The target is the COX assembly mitochondrial protein from Malassezia, and the binder is a 123-residue nanobody. Every structure and binding effect described here comes from computation, and none has been measured in a laboratory.

Target sequence: MSSTSQQVLSNREYDTLVKEKRLEAYKKCDPIVQEFVACTKEYMLSVGWACKEQSQKMRECLHQYMNPESLLEAEKEYLRTHRKLARTS

Starting design: QVQLVESGGGLVQAGGSLRLSCAASGAVARLASMTWFRQAPGKEREFVAAVNLLGGSTTYLPSVKGRFTISRDNAKNTVYLQMSSLKPEDTAVYYCGGSEYPPAPMPGFYDYWGQGTQVTVSS

This is the structural model for those sequences.
């Protein structure tokens, strides 16, 4: 008899997915993220808004991997992988 | 959402020490940085210290470097600020900020804020 547990992720499963996807996004965007980090260290004592361009480039790169479509695909893959054991058991 | 709660503030004599805590709860998996800011009366919120949660690197305001230490306990989702050699000019409300991005010295980068904890250093 089929299980209905495959329809949604638990809160813990979702938190794990988001954490893993975030680490992946940071790896993919590492050079751009490092440019932002370097900028903030160079301009730490600045009183104005420094590093706005670097921030925008970083946010755009991370969004490329963390957008709703990418998260939805990651959720589908997570359910497929983690529900195999539930179905076969 | 993420909720941040600061604690550990109080009144202390110059030269003394305090340890502040910032406990994060809720959707904490989205956090990539937790950062201490402080605000003295009549002044803008000032960066104090930050930890990058995706690697553990730390950054300090130059005037507190060597006196303050930021640290984390991942199991408790808590960040600490150990303050030593306190001076009257350290008197402020200390705020914990959290972000989905690496730390930055500008308050506008942070999505989540605690309510603050008062630190008063008397001479």
């Amino acid at each position: 008899m089929s299980s209905t547990s495959q329809q949604v992720l638990s809160n813990r499963e979702y938190d794990t997915l988001v954490k893993e996807k975030r680490l992946e996004a940071y790896k993919k965007c590492d050079p751009i993220v490092q440019e932002f980090v370097a900028c903030t260290k160079e301009y730490m004592l600045s009183v104005g808004w420094a590093c706005k361009e670097q921030s925008q480039k970083m946010r755009e790169c991370l969004h490329q991997y963390m957008n709703p479509e990418s998260l939805l695909e990651a959720e589908k893959e997570y359910l497929r992988t983690h529900r195999k054991l539930a179905r076969t058991s | 959402q993420v909720q941040l709660v600061e604690s550990g503030g109080g009144l202390v004599q110059a030269g003394g020490s305090l340890r502040l805590s910032c406990a994060a709860s809720g959707a904490v998996a989205r956090l990539a940085s937790m950062t201490w800011f402080r605000q003295a009366p009549g002044k803008e919120r000032e960066f104090v210290a930050a930890v990058n949660l995706l690697g553990g690197s730390t950054t300090y305001l130059p005037s507190v470097k060597g006196r303050f230490t930021i640290s984390r306990d991942n199991a408790k989702n808590t960040v600490y600020l150990q303050m030593s050699s306190l001076k009257p000019e350290d008197t402020a409300v200390y705020y914990c900020g959290g972000s989905e991005y690496p730390p930055a010295p500008m308050p506008g980068f942070y999505d989540y804020w605690g309510q603050g904890t008062q630190v008063t250093v008397s001479s």

Residues are numbered sequentially along each chain, not by an antibody scheme. The nanobody starts with CDR1 beside the target's Asp15 and Arg22, and CDR2 against Arg22 and Tyr26 on the same helix. CDR3 spreads across a largely hydrophobic surface that includes the target's Tyr26, Phe36, Met58 and Leu62, and reaches a loop carrying Met44 and Trp49. Framework residue Phe47 also rests on that methionine. Each mutation changes the binder, and each mutant is compared with the baseline, the best design so far.

The binder's Tyr101, in CDR3, lies against the target's Met58, Arg59 and Leu62. How would a version differing only by Y101K compare?

Its predicted affinity is far lower, and it has no reliable pose. Lysine probably loses the ring's broad hydrophobic contact while bringing a positive charge near Arg59.

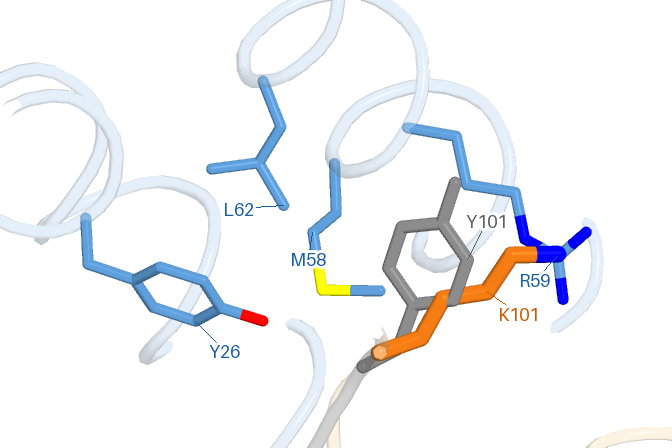
Y101K laid onto the earlier pose, with the old side chain gray, the new one orange, and the target's Tyr26, Met58, Arg59 and Leu62 blue. Each close-up shows one of several predicted models, with close polar atoms joined by dashes; the text counts only contacts that most of the models share.

What affinity change is expected for T59E, at a CDR2 threonine that only grazes the target's Met44?

The prediction shows none to speak of. The glutamate just brushes the target's Lys41, apparently too peripheral a contact to matter, and Thr59 stays.

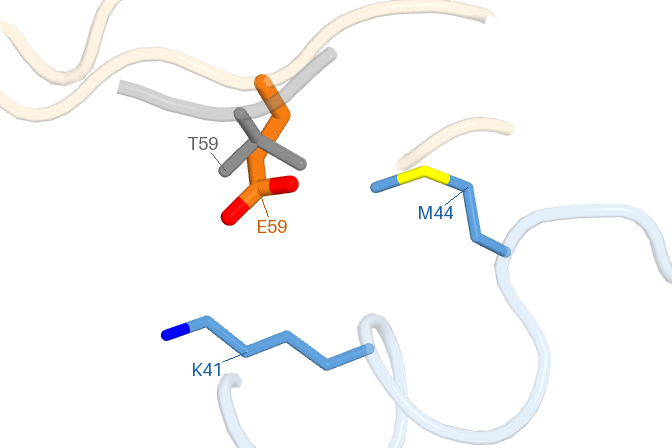
T59E with the target's Lys41 and Met44.

How does Y101F, which removes the hydroxyl from the ring lying on the target's Met58, Arg59 and Leu62, affect the bound state?

The modelled complex is destabilised, and its pose becomes uncertain. The hydroxyl seems to matter, although the tyrosine's contacts include no hydrogen bond that would explain why.

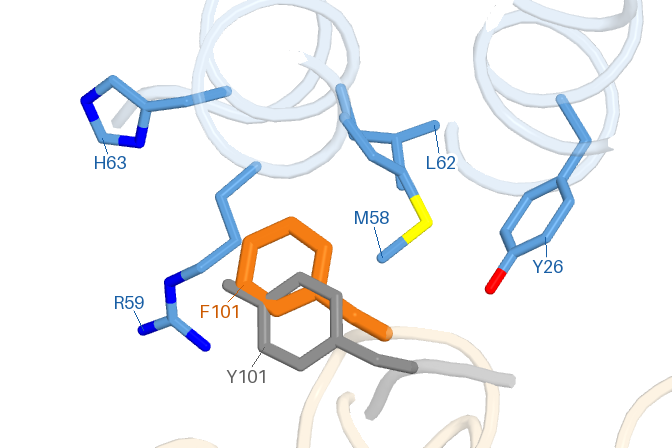
Y101F with the target's Tyr26, Met58, Arg59, Leu62 and His63.

In CDR1, Arg30 makes a backbone hydrogen bond to the target's Arg22, despite their like charges. In CDR3, Phe109 rests on the target's Phe36, Trp49 and Ser55. How would R30L/F109T compare?

Predicted affinity is lower, with no dependable pose. Lost aromatic packing could outweigh any relief of charge repulsion, but the two mutations cannot be judged separately.

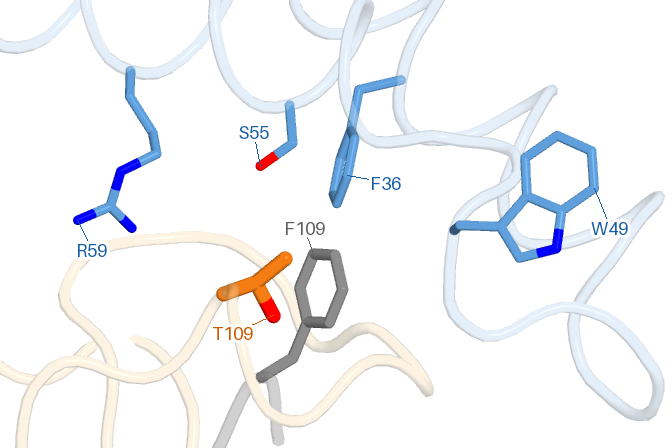
F109T with the target's Phe36, Trp49, Ser55 and Arg59.

What is expected from A104D, where the CDR3 alanine lightly touches the target's Phe36 and Thr40?

Computed affinity drops sharply, and no clear pose emerges. A carboxylate beside this hydrophobic patch would probably shed water without finding a charged partner.

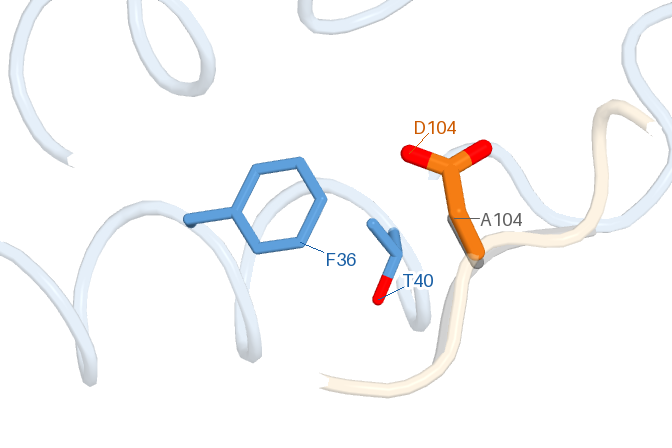
A104D laid onto the earlier pose, with the target's Phe36 and Thr40.

What does Y101H do to the bound state, replacing the tyrosine that covers the target's Met58, Arg59 and Leu62?

It is predicted to weaken it, leaving the pose unresolved. Histidine's smaller, more polar ring presumably covers this surface less well.

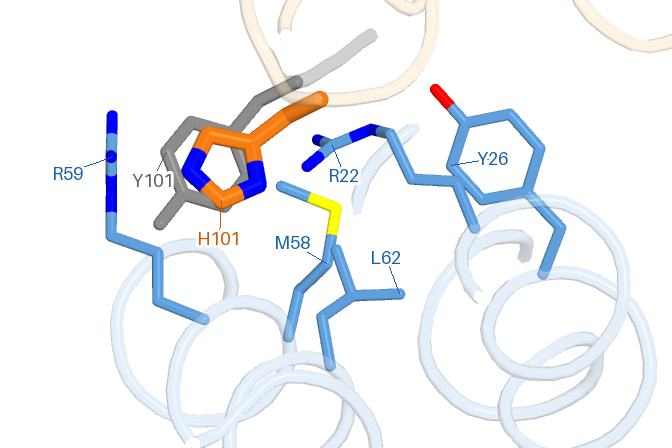
Y101H with the target's Arg22, Tyr26, Met58, Arg59 and Leu62.

Leu31, in CDR1, has no lasting contact with the target. How would an L31F version compare?

Its predicted affinity is higher, and it becomes the baseline. Phe31 makes a backbone hydrogen bond to the target's Arg22, and the binder's Ala32 now meets the target's Tyr26. Since the bond uses the backbone, the ring may help indirectly by shaping CDR1.

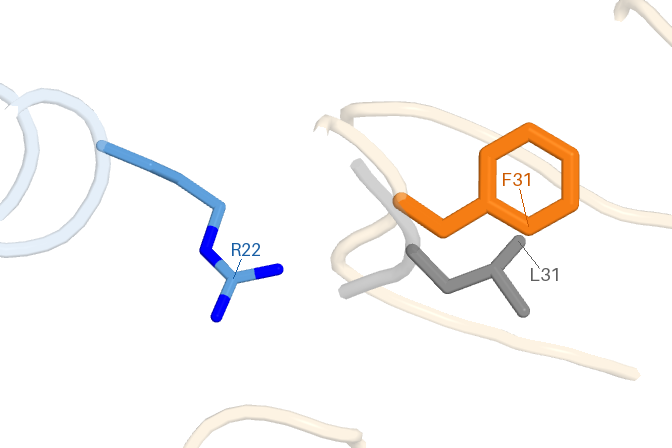
L31F with the target's Arg22.

What change is expected for F31Q/Y101F, which alters both the residue bonded to the target's Arg22 and the tyrosine on its Met58, Arg59 and Leu62?

A large decrease is predicted, with no trustworthy pose. Y101F was already unfavorable alone, and losing the ring at 31 may add to the cost.

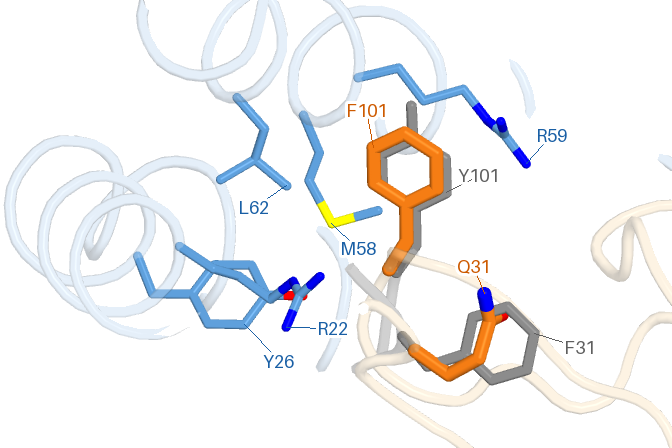
F31Q/Y101F with the target's Arg22, Tyr26, Met58, Arg59 and Leu62.

In the baseline, CDR1's Ala29 nestles against the target's Asp15, Val18 and Lys19, and both it and Phe31 make backbone hydrogen bonds to Arg22. How does A29M/F31Y affect the complex?

The modelled bound state is strongly destabilised and cannot be placed with confidence. Methionine may be too long for the alanine's niche, though the added hydroxyl at 31 could also be responsible.

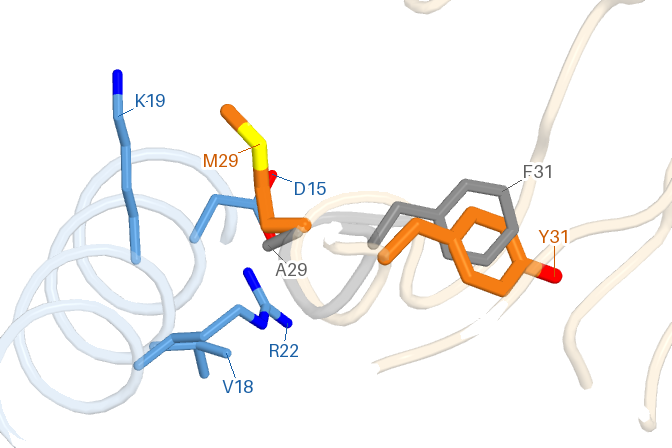
A29M/F31Y with the target's Asp15, Val18, Lys19 and Arg22.

How would F31W/P103L compare, given that Phe31 bonds to the target's Arg22 and CDR3's Pro103 skims its Phe36 and Thr40?

Predicted affinity is much lower, and the pose is uncertain. A larger ring might disturb CDR1, or losing proline might loosen CDR3.

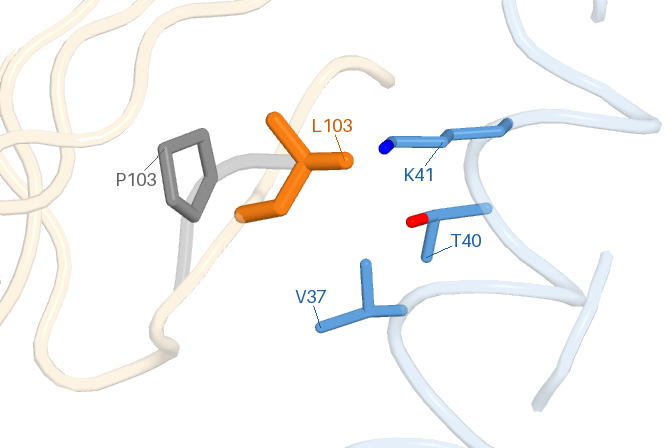
P103L with the target's Val37, Thr40 and Lys41.

Met106, in CDR3, now leans on the target's Val47. What is the expected change for M106W?

An increase is predicted, and the mutation joins L31F in the baseline. Trp106 lies against the target's Thr40, Gly48, Ala50 and Cys51. Its broad indole probably fills the space beside this loop better than methionine, even though the binder's Ala32 loses contact with Tyr26 and its Phe109 with Ser55.

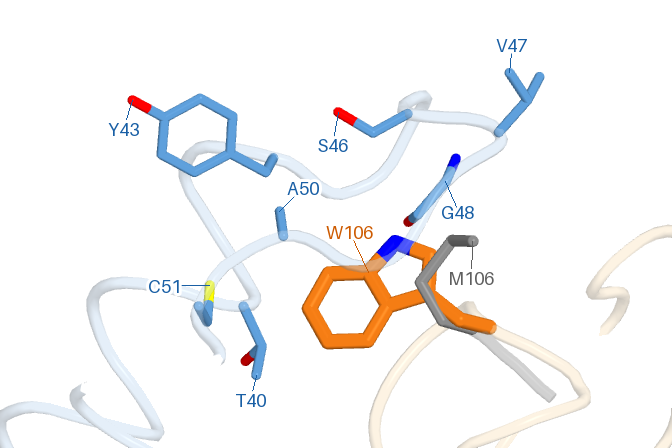
M106W with the target's Thr40, Tyr43, Ser46, Val47, Gly48, Ala50 and Cys51.

What impact does Y101D have, putting an acid where tyrosine meets the target's Met58, Arg59 and Leu62?

The computed complex is greatly destabilised. Asp101 forms a salt bridge with Arg59 and still touches Met58, but no longer reaches Leu62. Backbone bonds to the target's Arg22 also shift from the binder's Ala29 and Phe31 to its Arg30 and Glu100. A charge pair seems a poor substitute for the ring's packing.

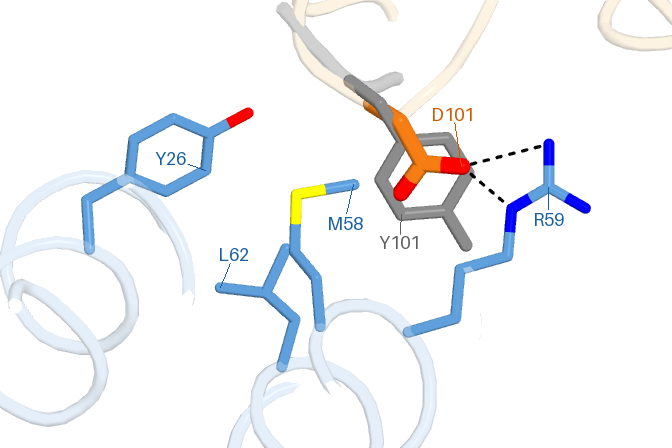
Y101D with the target's Tyr26, Met58, Arg59 and Leu62.

Leu54, in CDR2, sits against the target's Arg22 and Tyr26. How would an L54F version compare?

Its predicted affinity is lower. Phe54 keeps Tyr26 but trades Arg22 for Leu23, while the binder's Ala32 regains Tyr26. The rigid ring may fit this helix face less well, though the contacts alone do not explain the decline.

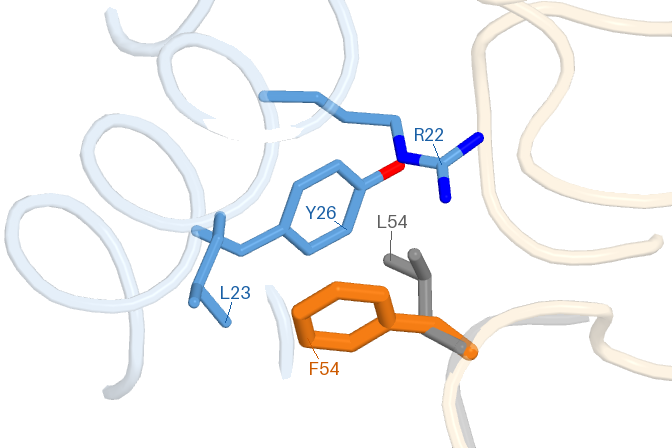
L54F with the target's Arg22, Leu23 and Tyr26.

What is expected when L54Y replaces that same leucine on the target's Arg22 and Tyr26?

The prediction is a decrease. Tyr54 touches only Arg22, and the binder's Glu100 loses its backbone hydrogen bond to Tyr26, although its Pro105 picks up the target's Thr40. Together with L54F, this suggests that aromatic rings are too bulky here.

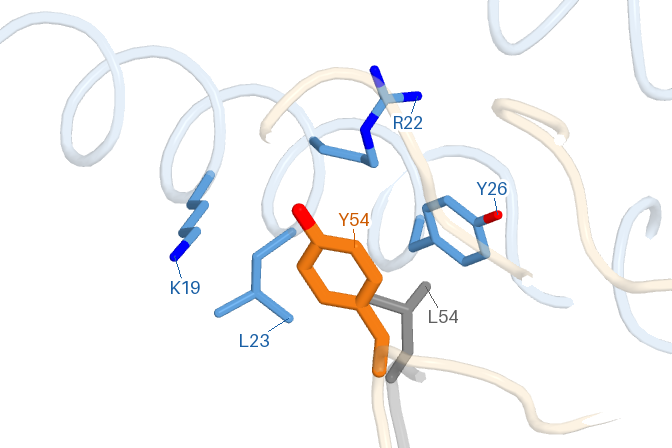
L54Y with the target's Lys19, Arg22, Leu23 and Tyr26.

How does G108F affect the bound state, at a CDR3 glycine with no persistent target contact?

Modelled stability is essentially unaltered, so glycine stays. Phe108 meets the target's Gly48, the binder's Trp106 adds Tyr43, and its Arg30 bonds to the backbone of Met66. Why these extra contacts bring no gain is unclear.

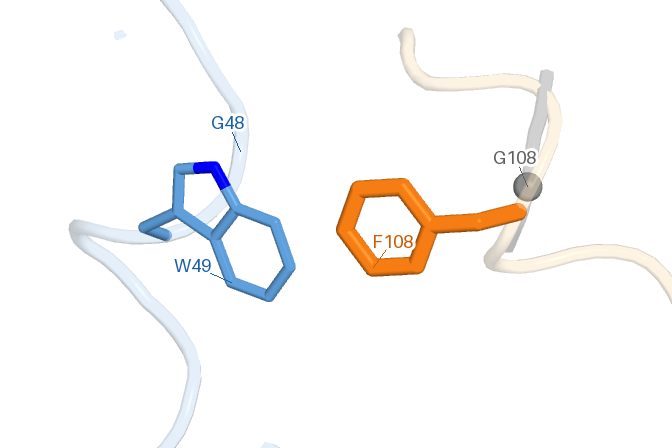
G108F with the target's Gly48 and Trp49.

How would F31L/W106G compare, changing the residue bonded to the target's Arg22 and the tryptophan on its Thr40, Gly48, Ala50 and Cys51?

Predicted affinity is far lower. Leu31 only grazes Arg22, Gly106 scarcely reaches the target's Ser46, and the binder's Leu54 slips off Arg22, which gains backbone bonds from Arg30 and Glu100. Both mutations remove rings that helped when introduced singly, so both probably contribute.

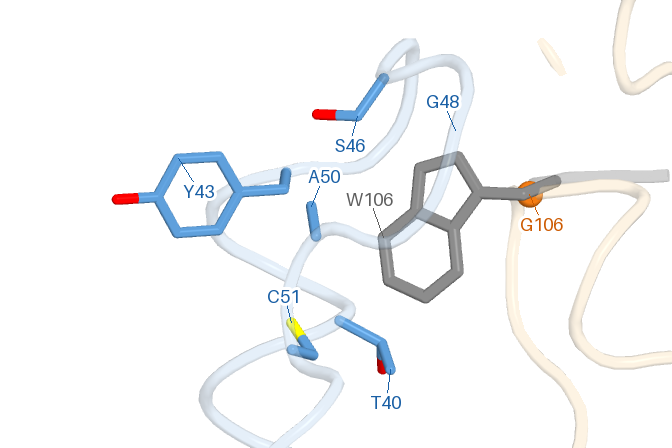
W106G with the target's Thr40, Tyr43, Ser46, Gly48, Ala50 and Cys51.

In CDR3, Pro102 fits among the target's Tyr26, Phe36, Val37 and Met58, while Pro103 brushes Phe36 and Thr40. What change is expected for P102I/P103Y?

A steep decrease is predicted. Ile102 gains a backbone hydrogen bond to Tyr26 but loses Val37, and Tyr103 makes only slight contact with Phe36. Much of the packing survives, so the cost may lie in losing the prolines' rigidity.

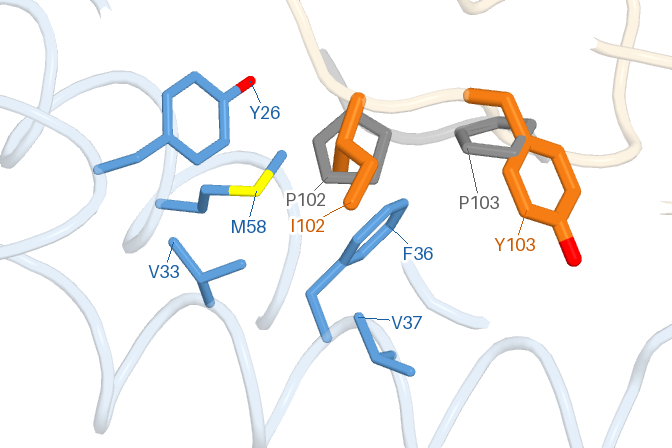
P102I/P103Y with the target's Tyr26, Val33, Phe36, Val37 and Met58.

What does L54N/G55D do to the complex, changing the CDR2 leucine on the target's Arg22 and Tyr26 and a neighboring glycine that makes no regular contact?

The bound state is predicted to be stabilised, and both mutations are kept. Asn54 hydrogen-bonds to Arg22 and lies against Leu23 and Tyr26, while Asp55 stays clear of the target. The binder's Arg30 gains contact with Val18 and a bond to the backbone of Met66, and its Ala32 returns to Tyr26. A compact amide may suit this partly polar site, and the acid might complement nearby positive charge, but neither mutation is tested alone.

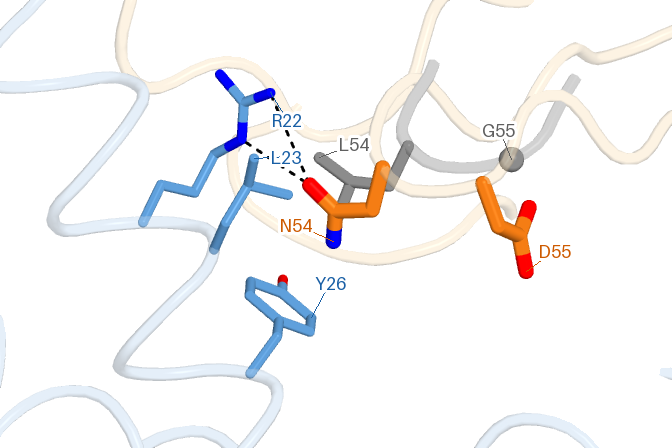
L54N/G55D with the target's Arg22, Leu23 and Tyr26.

The best design overall carries L31F/L54N/G55D/M106W. Its modelled interface is confident, and it is predicted to bind far better than the starting design.

Final design: QVQLVESGGGLVQAGGSLRLSCAASGAVARFASMTWFRQAPGKEREFVAAVNLNDGSTTYLPSVKGRFTISRDNAKNTVYLQMSSLKPEDTAVYYCGGSEYPPAPWPGFYDYWGQGTQVTVSS

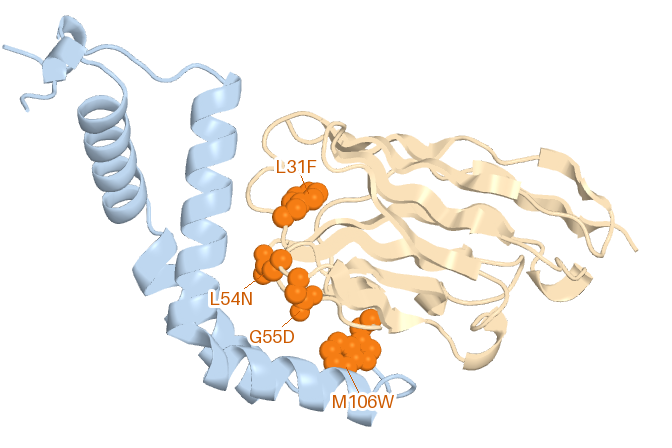
The whole final complex, with the target pale blue, the binder pale orange, and side chains that differ from the start as orange spheres.

The predictions favor a binder that combines hydrophobic packing from CDR3 with hydrogen bonds to the target's Arg22. In CDR3, they favor tyrosine at 101 against the target's Met58, Arg59 and Leu62, and tryptophan at 106 beside the loop holding Gly48, Ala50 and Cys51. In CDR1 and CDR2, they favor phenylalanine at 31, with its backbone bonded to Arg22, and a compact asparagine at 54, accompanied by aspartate at 55.

On the weaker evidence of paired mutations, they also favor keeping a small Ala29, Arg30, the rigid Pro102 and Pro103, and an aromatic Phe109 against the target's Phe36. Binder positions 59 and 108 tolerate the substitutions tried without predicted benefit. The changes to avoid are aromatic rings at 54, an acid at 104, and any of the tested replacements for Tyr101, especially charged ones, even when they form a salt bridge.